# Nanobody mutations against Candida albicans acyl-protein thioesterase 1

The target is acyl-protein thioesterase 1 from Candida albicans.

Target sequence: MSVSAIRIPANGSSAKAAVIFLHGLGDSGDGWSWLPQLVSQSKLINDPINYVFPNAPKIPVTINNGFAMPAWFDIYELGNPHAKQDVTGFFKSCEVLKEFILEQHNKFNIPLEKIIIGGFSQGAAISLATLALLDTKIGGCVALSGFCPVRNEITDRYNKNPGVNFDTPIFQGHGTVDPVINYDYGKQTSELYKQLGFKNLKFNTYEGVAHSASEEELADVIKFIKNIVEK

Starting nanobody, numbered sequentially along the chain: EVQLVESGGRLVRTGGSLRLSCAASGSTFSSYDMGWFRQAPGKEREVVALISSIGGNTWHADFVKGRFTISRDNAKNTVYLQMNSLKPEDTAVYYCAAFRSGSPKYYWGQGTQVTVSS

This is the structural model for those sequences.
Amino acid sequence: MSVSAIRIPANGSSAKAAVIFLHGLGDSGDGWSWLPQLVSQSKLINDPINYVFPNAPKIPVTINNGFAMPAWFDIYELGNPHAKQDVTGFFKSCEVLKEFILEQHNKFNIPLEKIIIGGFSQGAAISLATLALLDTKIGGCVALSGFCPVRNEITDRYNKNPGVNFDTPIFQGHGTVDPVINYDYGKQTSELYKQLGFKNLKFNTYEGVAHSASEEELADVIKFIKNIVEK
Amino acid sequence: EVQLVESGGRLVRTGGSLRLSCAASGSTFSSYDMGWFRQAPGKEREVVALISSIGGNTWHADFVKGRFTISRDNAKNTVYLQMNSLKPEDTAVYYCAAFRSGSPKYYWGQGTQVTVSS
Repeated sequence: MSVSAIRIPANGSSAKAAVIFLHGLGDSGDGWSWLPQLVSQSKLINDPINYVFPNAPKIPVTINNGFAMPAWFDIYELGNPHAKQDVTGFFKSCEVLKEFILEQHNKFNIPLEKIIIGGFSQGAAISLATLALLDTKIGGCVALSGFCPVRNEITDRYNKNPGVNFDTPIFQGHGTVDPVINYDYGKQTSELYKQLGFKNLKFNTYEGVAHSASEEELADVIKFIKNIVEK
Repeated sequence: EVQLVESGGRLVRTGGSLRLSCAASGSTFSSYDMGWFRQAPGKEREVVALISSIGGNTWHADFVKGRFTISRDNAKNTVYLQMNSLKPEDTAVYYCAAFRSGSPKYYWGQGTQVTVSS
């Protein structure tokens, strides 16, 4: 694997599904490793799930005065869709996520339709784009406070090679007062993916929520995972 | 864990200006997103302004745009709210908040009273 990950295997038996979740800028896989316990405590999902939280590499980040921090791609201006974008780093990180999908399928025998990818912020941006670029159909995608910094590039790639995930469920959630990724940027991102042909994208609005995943949003995400895993 | 203490709330005349301060205790202040919220009597708490930990991005509610400005000084572990052109409807207890991006957990100060007289 190109990066390390926090791995929380299914309890006691072979996993029937997998969730691969990418953190945001400056965070780590461990920053989201509480999610499996939240899912377990909900008592909504009985099927055993493998959880994978990949660690972004430490790279120099322009908005961090060039100092290294965990990042999926460089950020020149946070939350500005018209800024210079690290296109090469962005698509390289999409390939990293594909490695984890293949690992769960090939090594752990998880059916592709039972693999859910997702992320928060930068991780959500990577997860949405990876779904568009996959040549294998997977179970779903969760994008929390997500965006698309590579609108033209993803459109060009997708038009040249449309993928197979056009009806794969997508949960997109966004807070209305997010100062990092403005609500409108998130909404425009959902409109882009719908225009590309992603028929089963639902954009969920969380009033008064900033750049965070509220308890209400996380409860909705658990229901989304249940509907895929236990179908 | 972070602890927050607001200061600077007082009685001000309509059209006046006021700067609120929020001092944070903790070695990780620079990693927190920060915000100002307010609660008028009989009303629910509402967000006024937010500032990100990385990049210094800001968001301001429509009812304060052009009048209030949030800022932060990481060297002093302090977030500010500059309040200009104050109106009686700005009368409220103002709360400072801190949270890490992605986390559902918010840390709150005890609040500072701002009263705008006609």

All structures and binding outcomes here come from computational prediction, not measurement.

## S103F

For S103F, predicted binding worsens sharply. In the parent sequence, this CDR3 serine only grazes target S212 and A213, and with phenylalanine the nanobody cannot be placed reliably. The ring may be too bulky for this part of the loop.

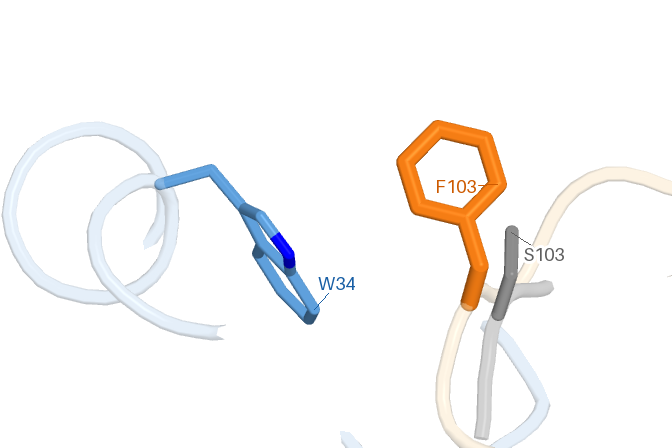
S103F near target W34, with the old side chain gray, the new one orange and target residues blue. Each close-up shows one of several predicted models, with close polar atoms joined by dashes; the description keeps to bonds found in a majority of the models.

## S52E+W59Y+R100S+S101T

This combination is a large downgrade to predicted binding. In the parent sequence, S52 brushes target V180, W59 rests on target V177 and P179, S101 meets target F120, and R100 has no steady partner. The mutant has no dependable binding arrangement. A charged glutamate beside nonpolar V180 could be costly, but no single mutation can be blamed.

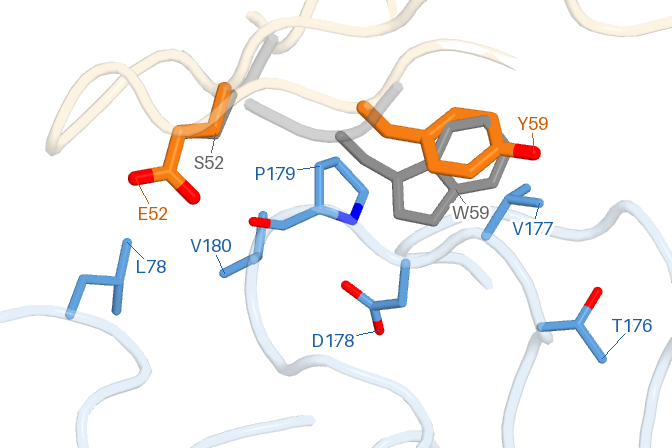
W59Y and S52E with target L78, V177, P179 and V180.

## S52A+G55V+N57P+F99Y

Should the binder carry these mutations, its affinity is expected to rise slightly. In CDR2, N57P trades a hydrogen bond to the backbone of target L78 for packing against that residue. G55V adds light contact with target I63 and L78, while S52A keeps a marginal contact with target V180. In CDR3, F99Y retains target A210 and also reaches S212.

Added packing against the target's loops may explain the small gain, though individual contributions are unresolved. This mutant becomes the parent sequence.

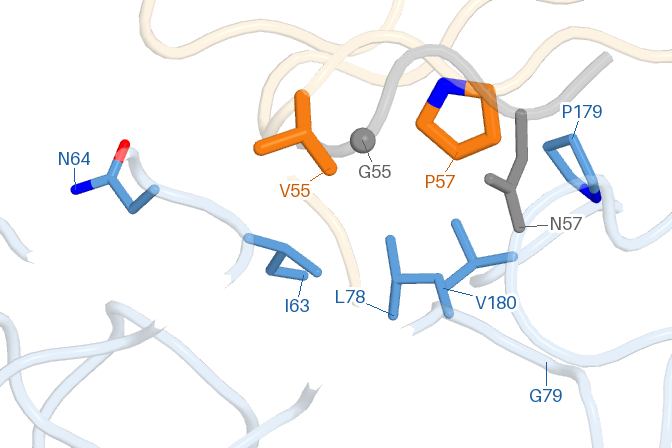
N57P and G55V with target I63, L78, P179 and V180.

## A52S+P57N+S103R+P104F

Modelled binding after these mutations is weaker. A52S changes little, while P57N replaces packing against target L78 with glancing contacts. Binder R103 forms a salt bridge with target D27 and a hydrogen bond to the backbone of target G31. Binder F104 keeps the proline's target partners, W34, S214 and L218, and adds E215.

Elsewhere, binder L50, Y99 and S101 lose their packing with target A210, S212 and F120, respectively. The new contacts apparently do not repay the disturbance to existing ones.

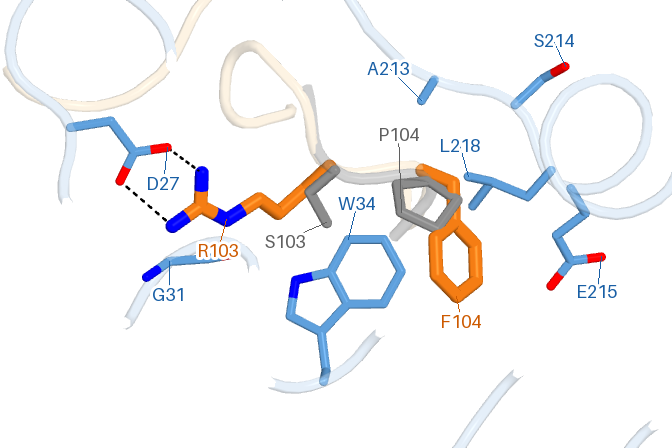
P104F and S103R with target D27, G31, W34, E215 and L218.

## T58W

With T58W, predicted binding roughly holds. Threonine and tryptophan both only skim target P179, so the large ring seems to add little useful surface. Binder P57 gains target V180, but contacts elsewhere with target A210, S212 and F120 lapse. The mutation is not retained.

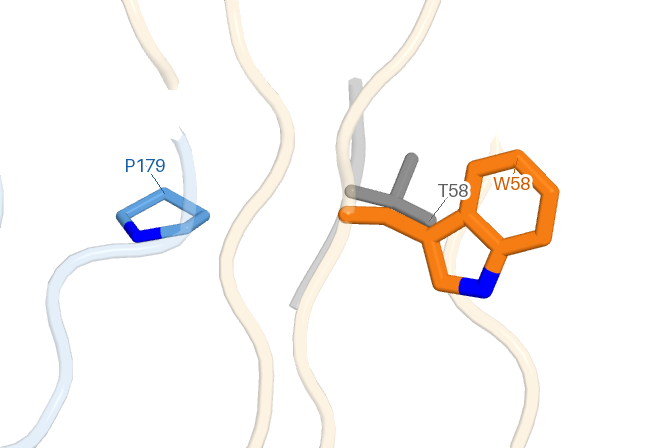
T58W with target P179.

## G56D

G56D is a large upgrade to predicted binding. Neither glycine nor aspartate at this CDR2 position touches the target steadily, so contacts do not explain the result. Aspartate might restrict a flexible loop or act through longer-range electrostatics. The mutation joins the parent sequence.

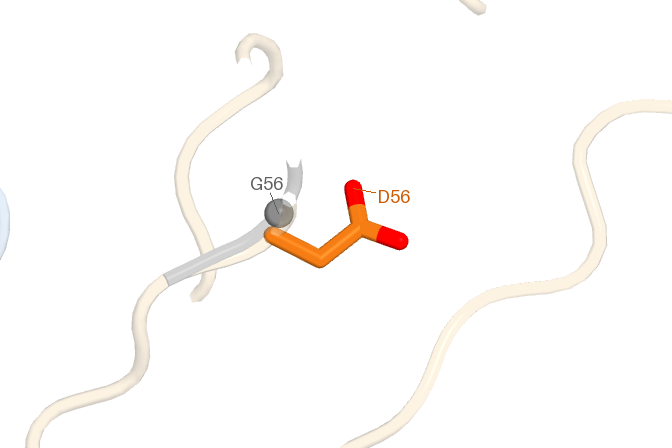
G56D, with no target residue close enough to be drawn.

## W59Q

If the binder carries W59Q, its computed affinity falls steeply. Glutamine still lies against target V177 and P179, but its polar amide probably suits these nonpolar side chains less well than tryptophan does. Binder I54 also loses target L25, and binder P104 loses target S214.

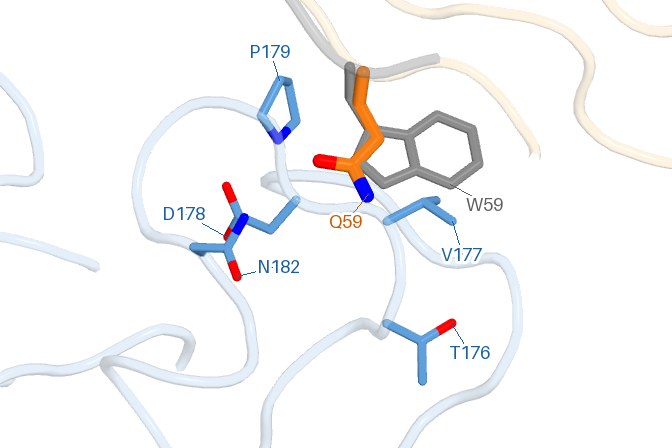
W59Q with target T176, V177, D178, P179 and N182.

## V55S+P57Y+S101G+P104V

Predicted binding after this set is far weaker. Each mutation replaces a residue that packs against the target: V55 against I63; P57 against L78, P179 and V180; S101 against F120; and P104 against W34, S214 and L218. No reliable complex emerges for the mutant. Removing both prolines may loosen CDR2 and CDR3, although the effects cannot be separated.

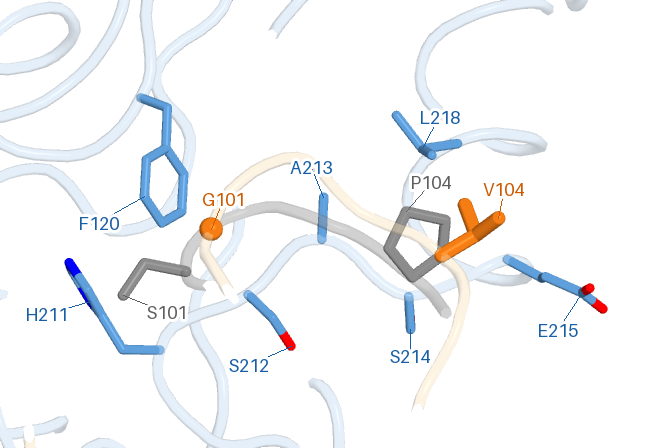
P104V and S101G with target F120, S214 and L218.

## A52S+V55G+D56G+P57N

For these reversions, which restore the starting CDR2, modelled binding worsens. Binder N57 hydrogen-bonds to the backbone of target L78 and P179 but keeps only the L78 part of the proline's packing. Binder G55 merely brushes target I63, S52 remains peripheral, and L50 loses target A210. The decline may reflect reduced packing, the removal of binder D56, or both.

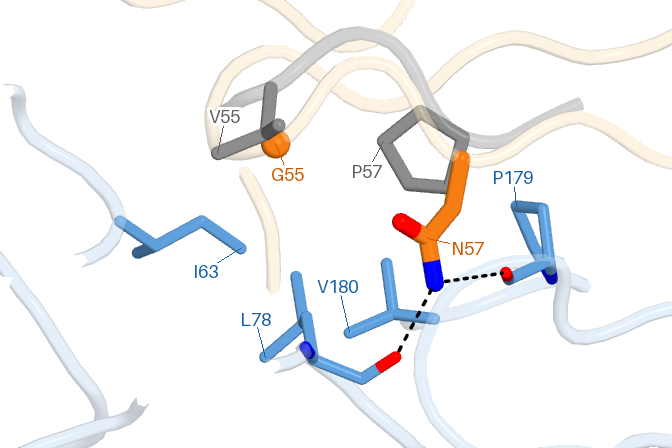
P57N and V55G with target I63, L78, P179 and V180.

## P57T

P57T is a downgrade to predicted binding. Threonine makes a hydrogen bond to the backbone of target P179 in place of the proline's packing against L78, P179 and V180. Binder I54 shifts from target L25 to L78, and binder P104 loses target S214. This single mutation suggests that a rigid nonpolar ring suits the patch better than a hydrogen-bonding side chain.

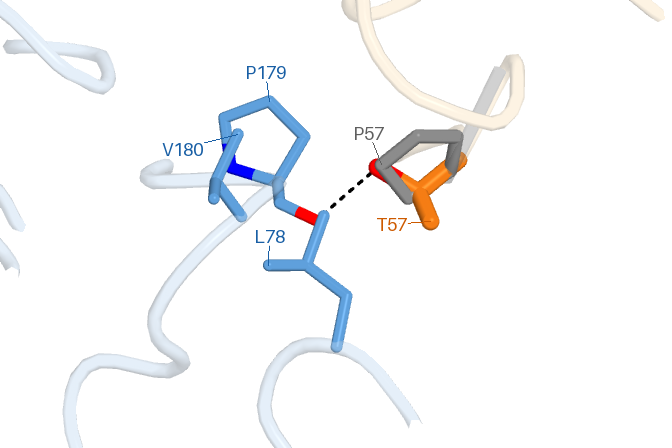
P57T with target L78, P179 and V180.

## W59M

Should the binder carry W59M, its affinity is predicted to rise slightly. Methionine covers target V177 and P179 as tryptophan does, so the contacts alone do not explain the gain. Taken with W59Q, the result suggests that nonpolar character matters more here than an aromatic ring. The mutation enters the parent sequence.

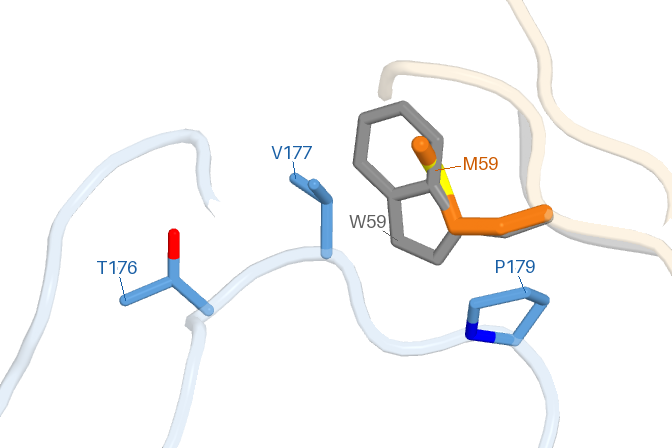
W59M with target T176, V177 and P179.

## V55L

Computed binding after V55L is weaker. In the current parent sequence, valine sits against both target I63 and L78, whereas leucine keeps only I63. Binder I54 moves from target L25 to L78, and binder V47 and P57 lose target V177 and V180, respectively. The longer side chain may unseat the loop despite its similar chemistry.

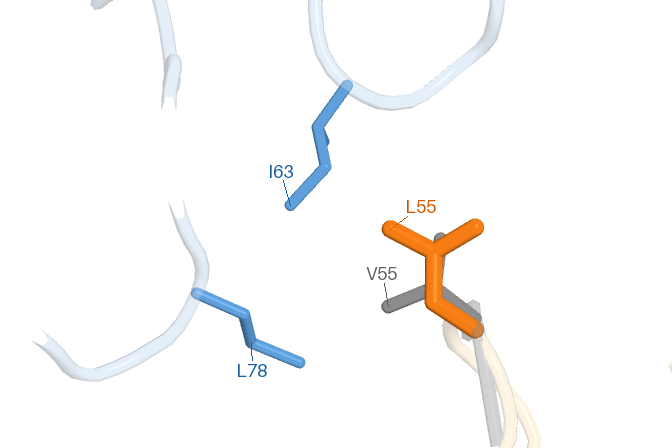
V55L with target I63 and L78.

## L50K+G102H+S103R+Y106Q

With these mutations, predicted binding worsens greatly. In the parent sequence, L50 lies against target V177, P179 and A210, and the G102 backbone hydrogen-bonds to that of target H211 and A213. Binder Y106 hydrogen-bonds to target S212, which binder S103 touches lightly.

The mutant's placement is too uncertain to assign contacts. A charge in the nonpolar patch and crowding at the glycine are plausible causes, neither tested alone.

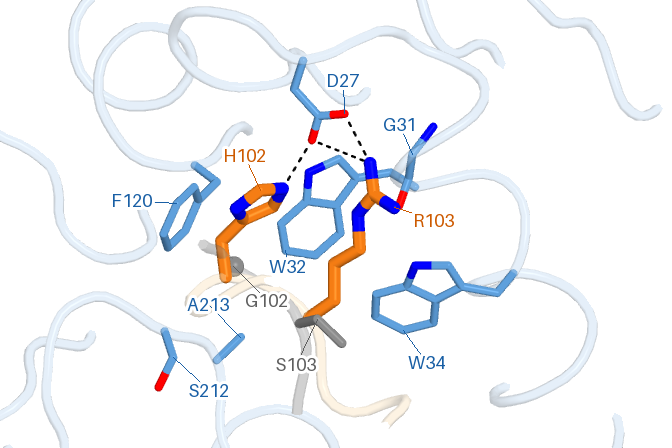
G102H and S103R with target D27, W32, W34, F120, S212 and A213.

## I54F+P57Y+M59W+P104R

This set is a severe downgrade to modelled binding. In the parent sequence, I54 contacts target L25, P57 and M59 cover the patch around target P179, and P104 meets target W34, S214 and L218. The mutant finds no trustworthy position on the target. The aromatics may crowd CDR2, and arginine may be a poor match for the proline's largely nonpolar site.

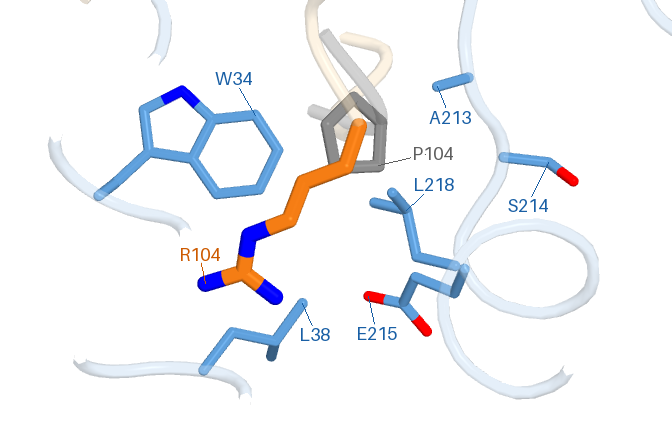
P104R with target W34, L38, S214, E215 and L218.

## S52A+G55V+G56D+N57P+W59M+F99Y

These retained mutations make up the best design overall. Its modelled interface is confident, and its predicted binding is far better than that of the starting nanobody.

Final sequence: EVQLVESGGRLVRTGGSLRLSCAASGSTFSSYDMGWFRQAPGKEREVVALIASIVDPTMHADFVKGRFTISRDNAKNTVYLQMNSLKPEDTAVYYCAAYRSGSPKYYWGQGTQVTVSS

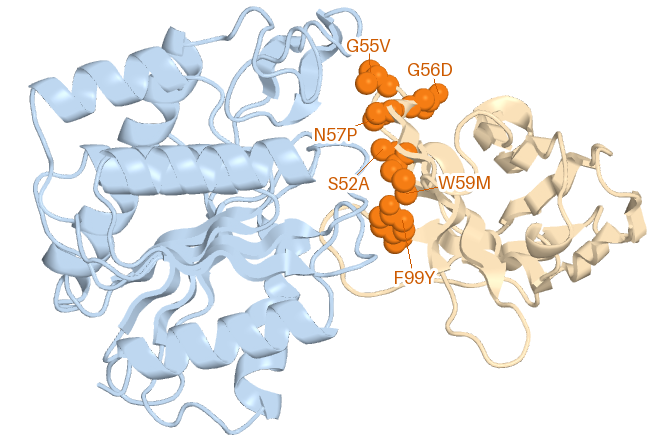
The whole final complex, with the target pale blue, the binder pale orange and side chains that differ from the start as orange spheres.

## What the predictions favor

The predictions favor nonpolar side chains against the target loops bearing L25, I63, L78, V177, P179 and V180. Framework V47 and CDR2 residues L50, I54, V55, P57 and M59 supply them. Valine is preferred to leucine at binder position 55, proline to threonine at 57, and methionine or tryptophan to glutamine at 59. Aspartate is strongly preferred to glycine at 56, despite making no steady contact.

In CDR3, the favored design has Y99 against target A210 and S212, small S101 against target F120, and P104 against target W34, S214 and L218. The binder's G102 backbone and Y106 provide hydrogen bonds to target residues 211 to 213. None of these binder positions is mutated alone, so their requirements are less certain.

The predictions argue against phenylalanine at binder position 103, against trading nonpolar packing for polar contacts, and for caution in placing bulky or charged residues at several interface positions at once.